# Nanobody variants against the minor tail protein

Target, minor tail protein: MADMKRYDVMVRVEFTWENEYGDERTTWATNIGQYTSNNPDSLPEYVAAHHIKFEPPGGENVRRVLFSEITQYTLNEVD

Starting nanobody, numbered sequentially: EVQLLESGGGEVQPGGSLRLSCAASGFTFSRYQMSWYRQAPGKQREWVSTITRRGRINYAESVKGRFTISRDNAKNTLYLQMSSLRAEDTAVYYCAALALDPESLKLKLYWGQGTLVTVKP

Here is the predicted structure of the unmutated complex.
């Protein structure tokens, strides 16, 4: 039976999107935090799905977001 | 609307093999990271494997070397090839897509209904 443990988690998500003129842009969002879990392999997607929001840089108007995916994560047990 | 439908579950002997499929619709399948999860009776849903848009693959330690995730973007289908099956692999298997919710601009996991895999003694 797996015990609850604490983890330092970093998750980076890449968004590929189009501005109002049809230009393709790439933006990254990162969440860094500590999370308690008995299922740490689920943490990268959990963090992405609860703590990452797309925010276009510089206030550009967004026509649509084309792609999103986790491009990098780290997961380290604390203590 | 994102729709995910798993199939291919069933009963299998220990050491046997089974291939799961997940048919996707309502979104551009090739644009999104896809995963398999599973939930055994009385347990929390646990991550099994992920394949990214660019084809990078990760597995849970408990299934490495026995399970293979793949995707066919032309058919909008995610696969899980399972081999060397054990009793502890008995679970409902779920397909998941990590996709942006256009209303909130937050990433969310979208889930299928699941397909049951039973490994018999």

All structures and binding outcomes here are computed, and none has been tested by experiment.

## Round 1: S35R+L105I+L107F

In the starting design, the first reference, S35 in CDR1 hydrogen-bonds to target E45. In CDR3, L105 rests against target K53, and L107 sits among target V13, F15, A48 and I52. With all three mutated, predicted affinity is sharply lowered.

No reliable pose emerges, and this round cannot separate the mutations. None is kept.

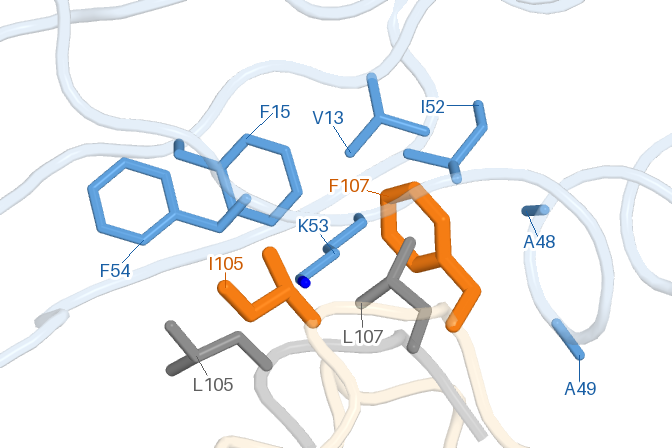
L107F and L105I laid onto the earlier pose near target V13, F15, I52 and K53, with old side chains gray, new ones orange and target residues blue. The close-ups each come from a single predicted structure, whose polar contacts are dashed; the text follows the consensus of the predictions, so the two can differ.

## Round 2: L98W

L98 in CDR3 touches target A48 and A49, on a helix, and I70, on a strand. If L98W is introduced, binding is expected to weaken greatly.

The complex cannot be modelled with confidence. Tryptophan is probably too large for the space between helix and strand, and L98 stays.

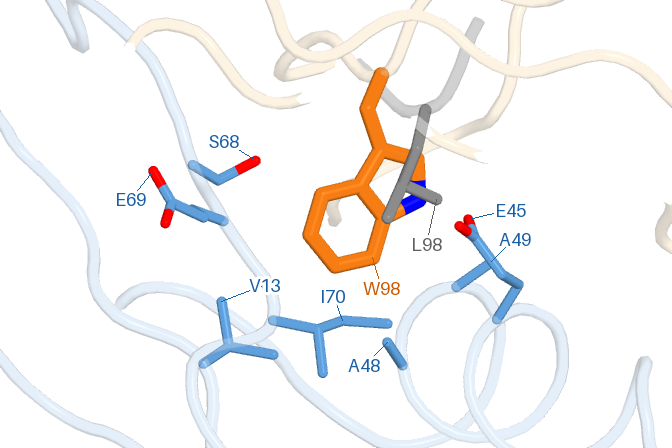
L98W with target E45, A48, A49 and I70.

## Round 3: L105G

L105 in CDR3 leans on target K53 and shares a backbone hydrogen bond with target F54. Following L105G, the nanobody is predicted to bind about as strongly as before.

Glycine loses the K53 contact but keeps the backbone bond, suggesting that the side chain adds little here. The reference is unchanged.

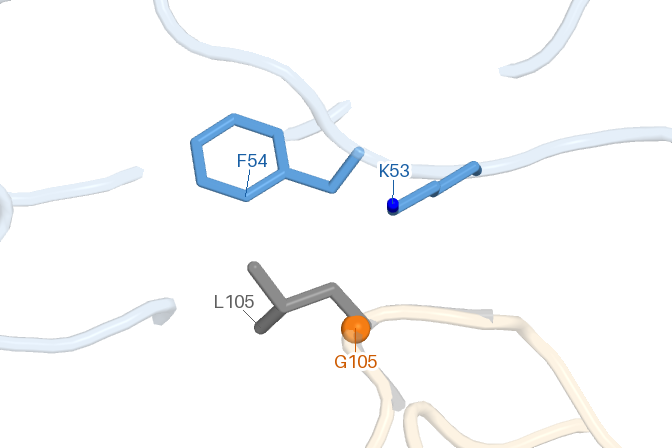
L105G beside target K53 and F54.

## Round 4: R31Y

R31 in CDR1 lies against target L66 and F67, close to the positive charge of target R64. For the R31Y variant, the modelled interface binds better.

Tyrosine keeps both hydrophobic contacts and carries no charge, so relief of repulsion from R64 is the likely reason. This variant becomes the reference.

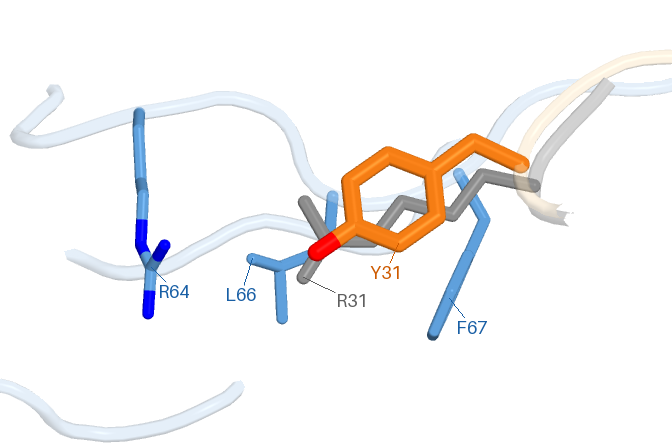
R31Y with target R64, L66 and F67.

## Round 5: L107H

L107 in CDR3 nestles among target V13, F15 and A48, and its backbone bonds to that of target I52. In terms of predicted binding, L107H is a step backward from the reference.

Histidine keeps the side-chain neighbours, reaches target A49 and hydrogen-bonds to target S68, but the backbone bond is lost. The new bond probably does not repay the cost of placing a polar ring in a hydrophobic pocket. L107 stays.

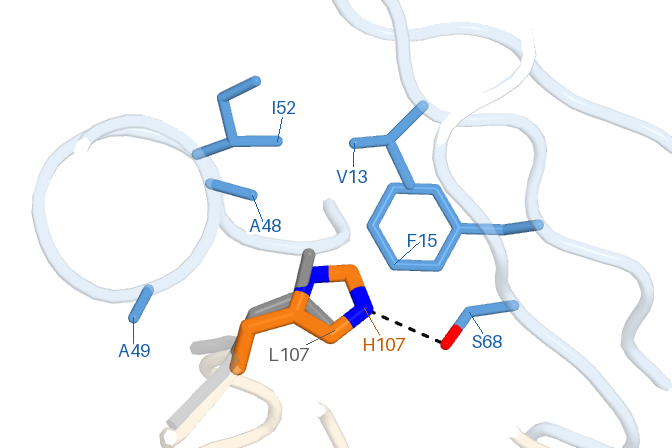
L107H among target V13, F15, A48, I52 and S68.

## Round 6: K106Y

K106 in CDR3 lies alongside target K53. On a quick pass, K106Y seems to help predicted binding.

Tyrosine touches target I52 as well as K53, and several contacts shift elsewhere. The gain may come from the added packing or from removing a positive charge beside a target lysine. K106Y joins R31Y in the reference.

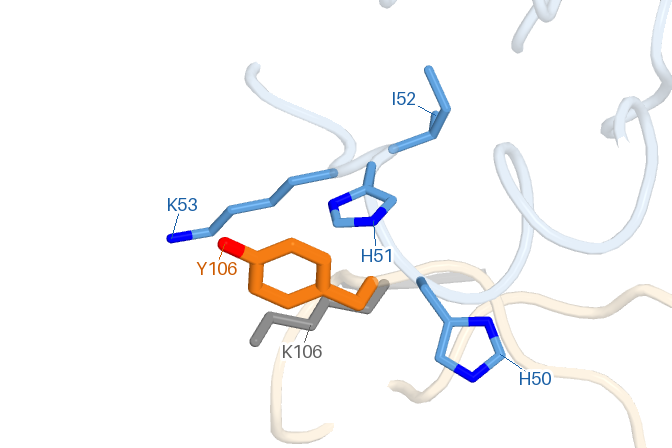
K106Y with target H50, H51, I52 and K53.

## Round 7: Y31S+T52Y+R53N

Binder Y31 contacts target L66 and F67. In CDR2, T52 only grazes target E69 and I70, while R53 touches F67 and makes a backbone hydrogen bond to E69. Relative to the reference, the three mutations together raise predicted affinity.

S31 keeps the F67 contact and hydrogen-bonds to the target backbone at L66 and S68. Y52 lies against E69 and I70, and N53 touches E69 while keeping its bond. Elsewhere, binder R56 gains a salt bridge to E69, and framework Q44 and R45 bond to target N38 and N39. A closer fit along the target strand may explain the gain, though no single mutation can be credited. All three enter the reference.

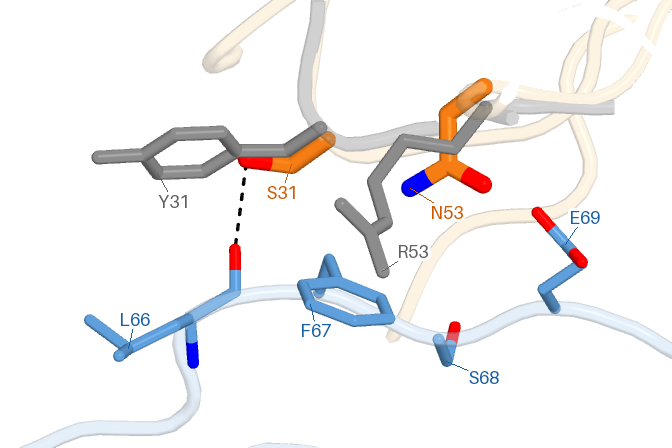
Y31S and R53N along target L66, F67, S68 and E69.

## Round 8: S35R

Binder S35 hydrogen-bonds to E45 on the target helix. If S35R is introduced alone, binding is predicted to become far weaker.

No dependable pose is found. Arginine could in principle pair with glutamate, but there is probably too little room for it. This mutation may be enough to explain round 1, which leaves L105I and L107F unresolved. S35 stays.

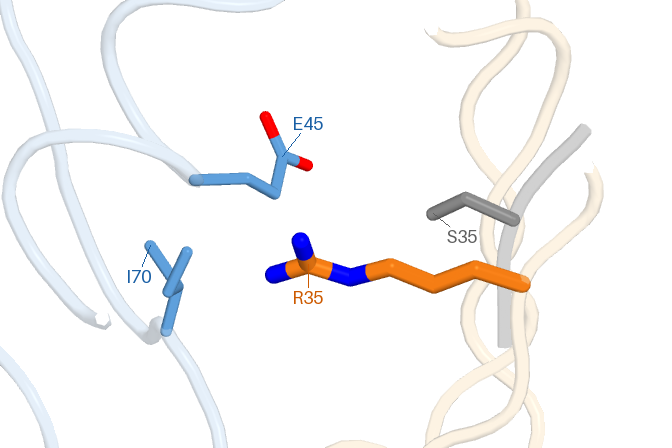
S35R near target E45 and I70.

## Round 9: N53R

N53 in CDR2 touches target E69 and bonds to it through the backbone. Following N53R, computed binding is about as strong as before.

Arginine keeps those contacts and reaches target F67, while the salt bridge from binder R56 and some hydrogen bonds disappear. This neutral reversal suggests that the round 7 gain owes more to Y31S, T52Y or both. The reference retains N53.

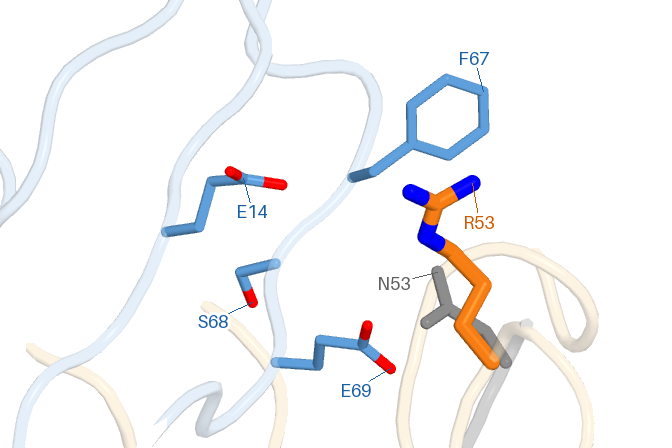
N53R with target E14, F67, S68 and E69.

## Round 10: L105Q

Binder L105 still contacts target K53 and pairs with the backbone of target F54. For the L105Q variant, the modelled interface binds much the same.

Glutamine preserves both interactions. Together with the glycine result, this points to a position that contributes mainly through its backbone. L105 stays.

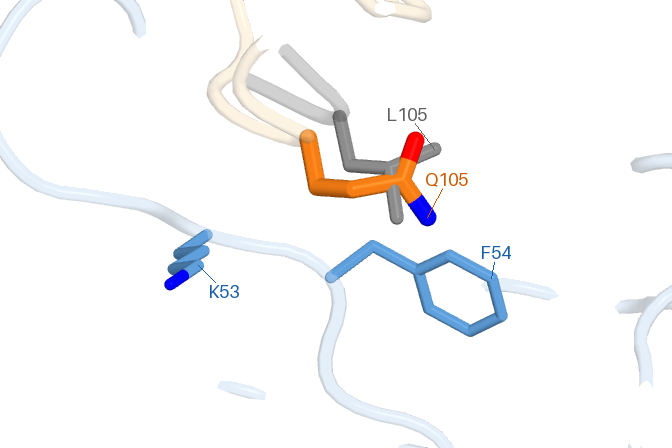
L105Q beside target K53 and F54.

## Round 11: S31F+S35E+L98I

Binder S31 bonds to the target backbone at L66 and S68, S35 bonds to target E45, and L98 touches target A48, A49 and I70. In terms of predicted binding, this combination is a large step backward.

The variant has no trustworthy pose. S35E is a plausible cause, since it would place one acidic side chain against another, but the bulk of F31 or the branching of I98 could also matter. The set is dropped.

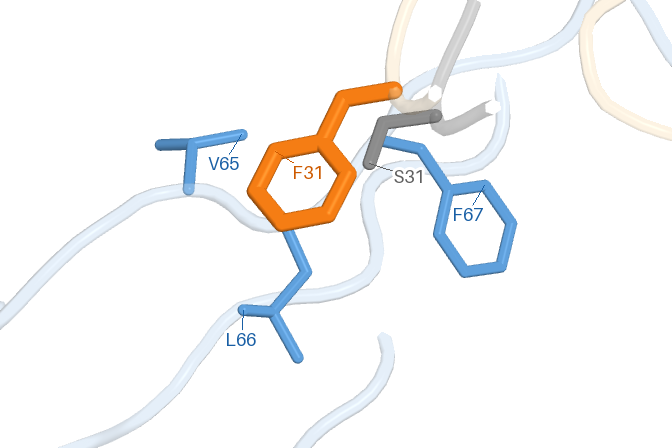
S31F with target V65, L66 and F67.

## Round 12: Y106E

Y106 in CDR3 rests on target I52 and K53. On a quick pass, Y106E seems neutral for predicted binding.

Glutamate touches only K53. Binder L105 also loses its K53 contact, and L107 loses its packing and backbone bond with I52. Since these losses cost little overall, the round 6 gain more likely reflects removal of the lysine than addition of a ring, although attraction between E106 and K53 could be compensating. Y106 stays.

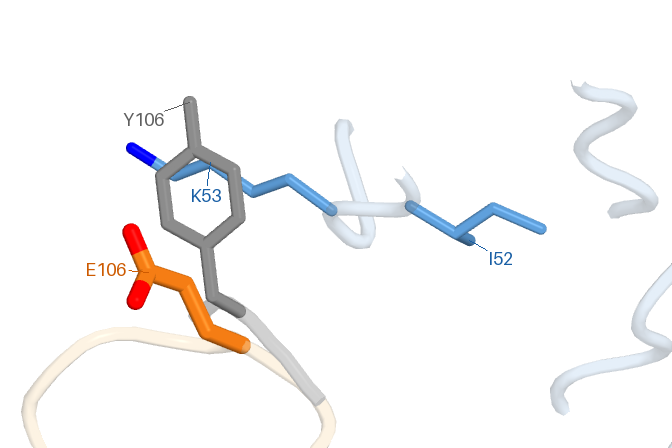
Y106E next to target I52 and K53.

## Round 13: Y32N

Y32 in CDR1 makes only marginal contact with target S68. With Y32N, predicted affinity is neither clearly raised nor lowered relative to the reference.

Asparagine is just as peripheral, which probably explains the tolerance. Elsewhere, binder T50 gains a hydrogen bond to target E45, and binder R56 loses its salt bridge. The mutation is not kept.

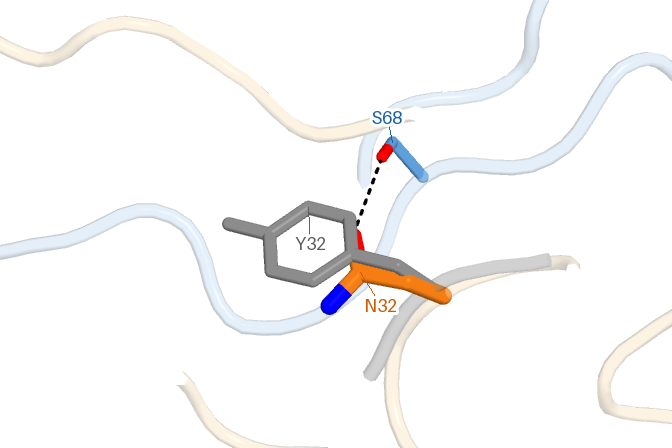
Y32N near target S68.

## Round 14: S31D+N58K+Y106R

Binder S31 sits along target L66 to S68, N58 in CDR2 brushes target Y73, and Y106 contacts target I52 and K53. If all three mutations are introduced, binding is expected to weaken severely.

Without a credible pose, contacts cannot explain the result. Aspartate may be poorly accommodated beside hydrophobic L66 and F67, and arginine would return a positive charge near K53, but neither effect is isolated. The reference stands.

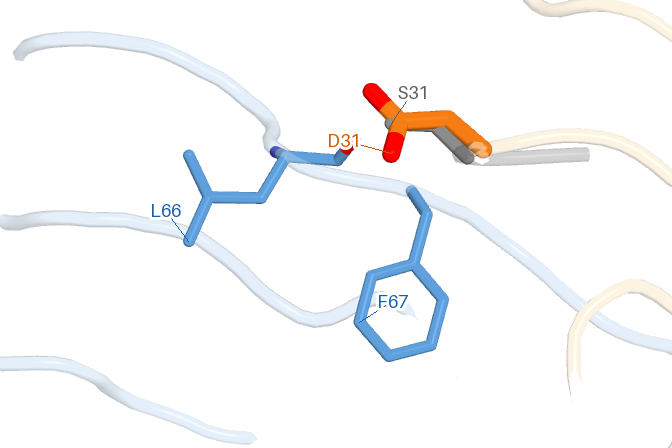
S31D with target L66 and F67.

## Round 15: R56I

R56 in CDR2 forms a salt bridge with target E69 and hydrogen-bonds to the target backbone at I70 and T71. Following R56I, the nanobody is predicted to bind about as well as before.

Isoleucine makes no lasting contact with the target, so the contacts alone would suggest a loss. Perhaps the arginine's bonds offer little more than water would. R56 stays.

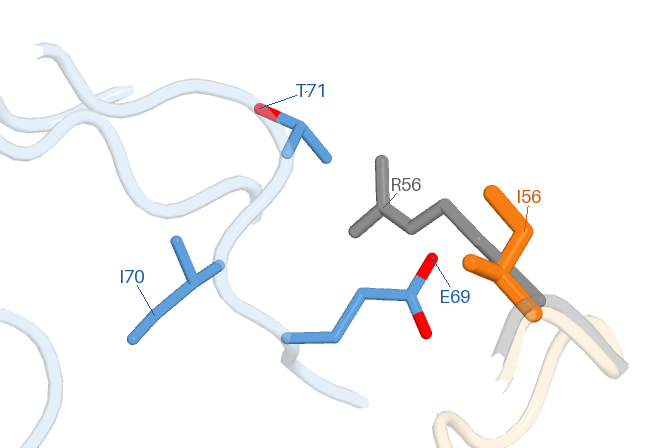
R56I near target E69, I70 and T71.

## Round 16: Q33W

Q33 in CDR1 bridges the target's helix and strand, hydrogen-bonding to E45 and to the backbone of I70, a residue it also rests against. For the Q33W variant, computed binding is far worse.

The nanobody can no longer be placed reliably. Tryptophan probably crowds the site and cannot reproduce glutamine's bridging bonds. Q33 stays.

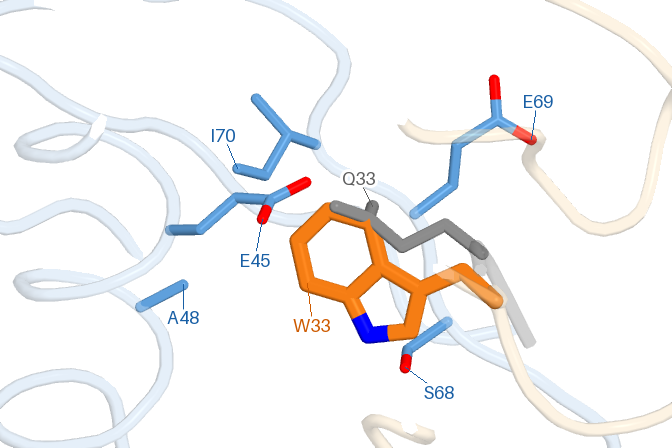
Q33W among target E45, A48, S68 and I70.

## The final design

The best design is the round 7 reference, R31S+T52Y+R53N+K106Y relative to the start. It is predicted to bind far better than the starting nanobody.

Final sequence: EVQLLESGGGEVQPGGSLRLSCAASGFTFSSYQMSWYRQAPGKQREWVSTIYNRGRINYAESVKGRFTISRDNAKNTLYLQMSSLRAEDTAVYYCAALALDPESLYLKLYWGQGTLVTVKP

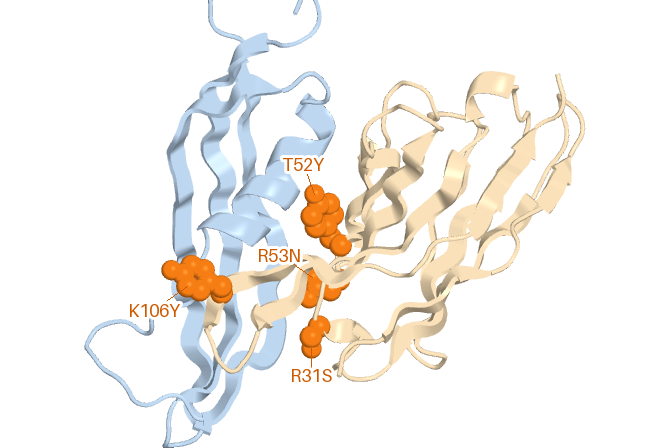
The final complex, with the target pale blue, the binder pale orange and side chains that differ from the start as orange spheres.

## What the target wants from a binder

The predictions favor a compact polar group around target E45, supplied by binder Q33, S35 and Y37. Beside it they favor leucines: L98 against target A48, A49 and I70, and L107 in the pocket formed by target V13, F15 and A48. Bulky replacements at binder 33, 35 or 98 carry large predicted penalties, and histidine at 107 carries a smaller one.

Along the target strand from L66 to I70, the favored combination includes binder S31, which bonds to the backbone, and Y52, which covers target E69 and I70, though their separate contributions are unknown. Positive charge appears best avoided at binder 31, near target R64, and at 106, near target K53, where tyrosine and glutamate fare similarly.

Binder positions 32, 53, 56 and 105 tolerate the single substitutions tried, with 53 and 105 keeping their backbone bonds in each case. These are where the predictions leave the most freedom.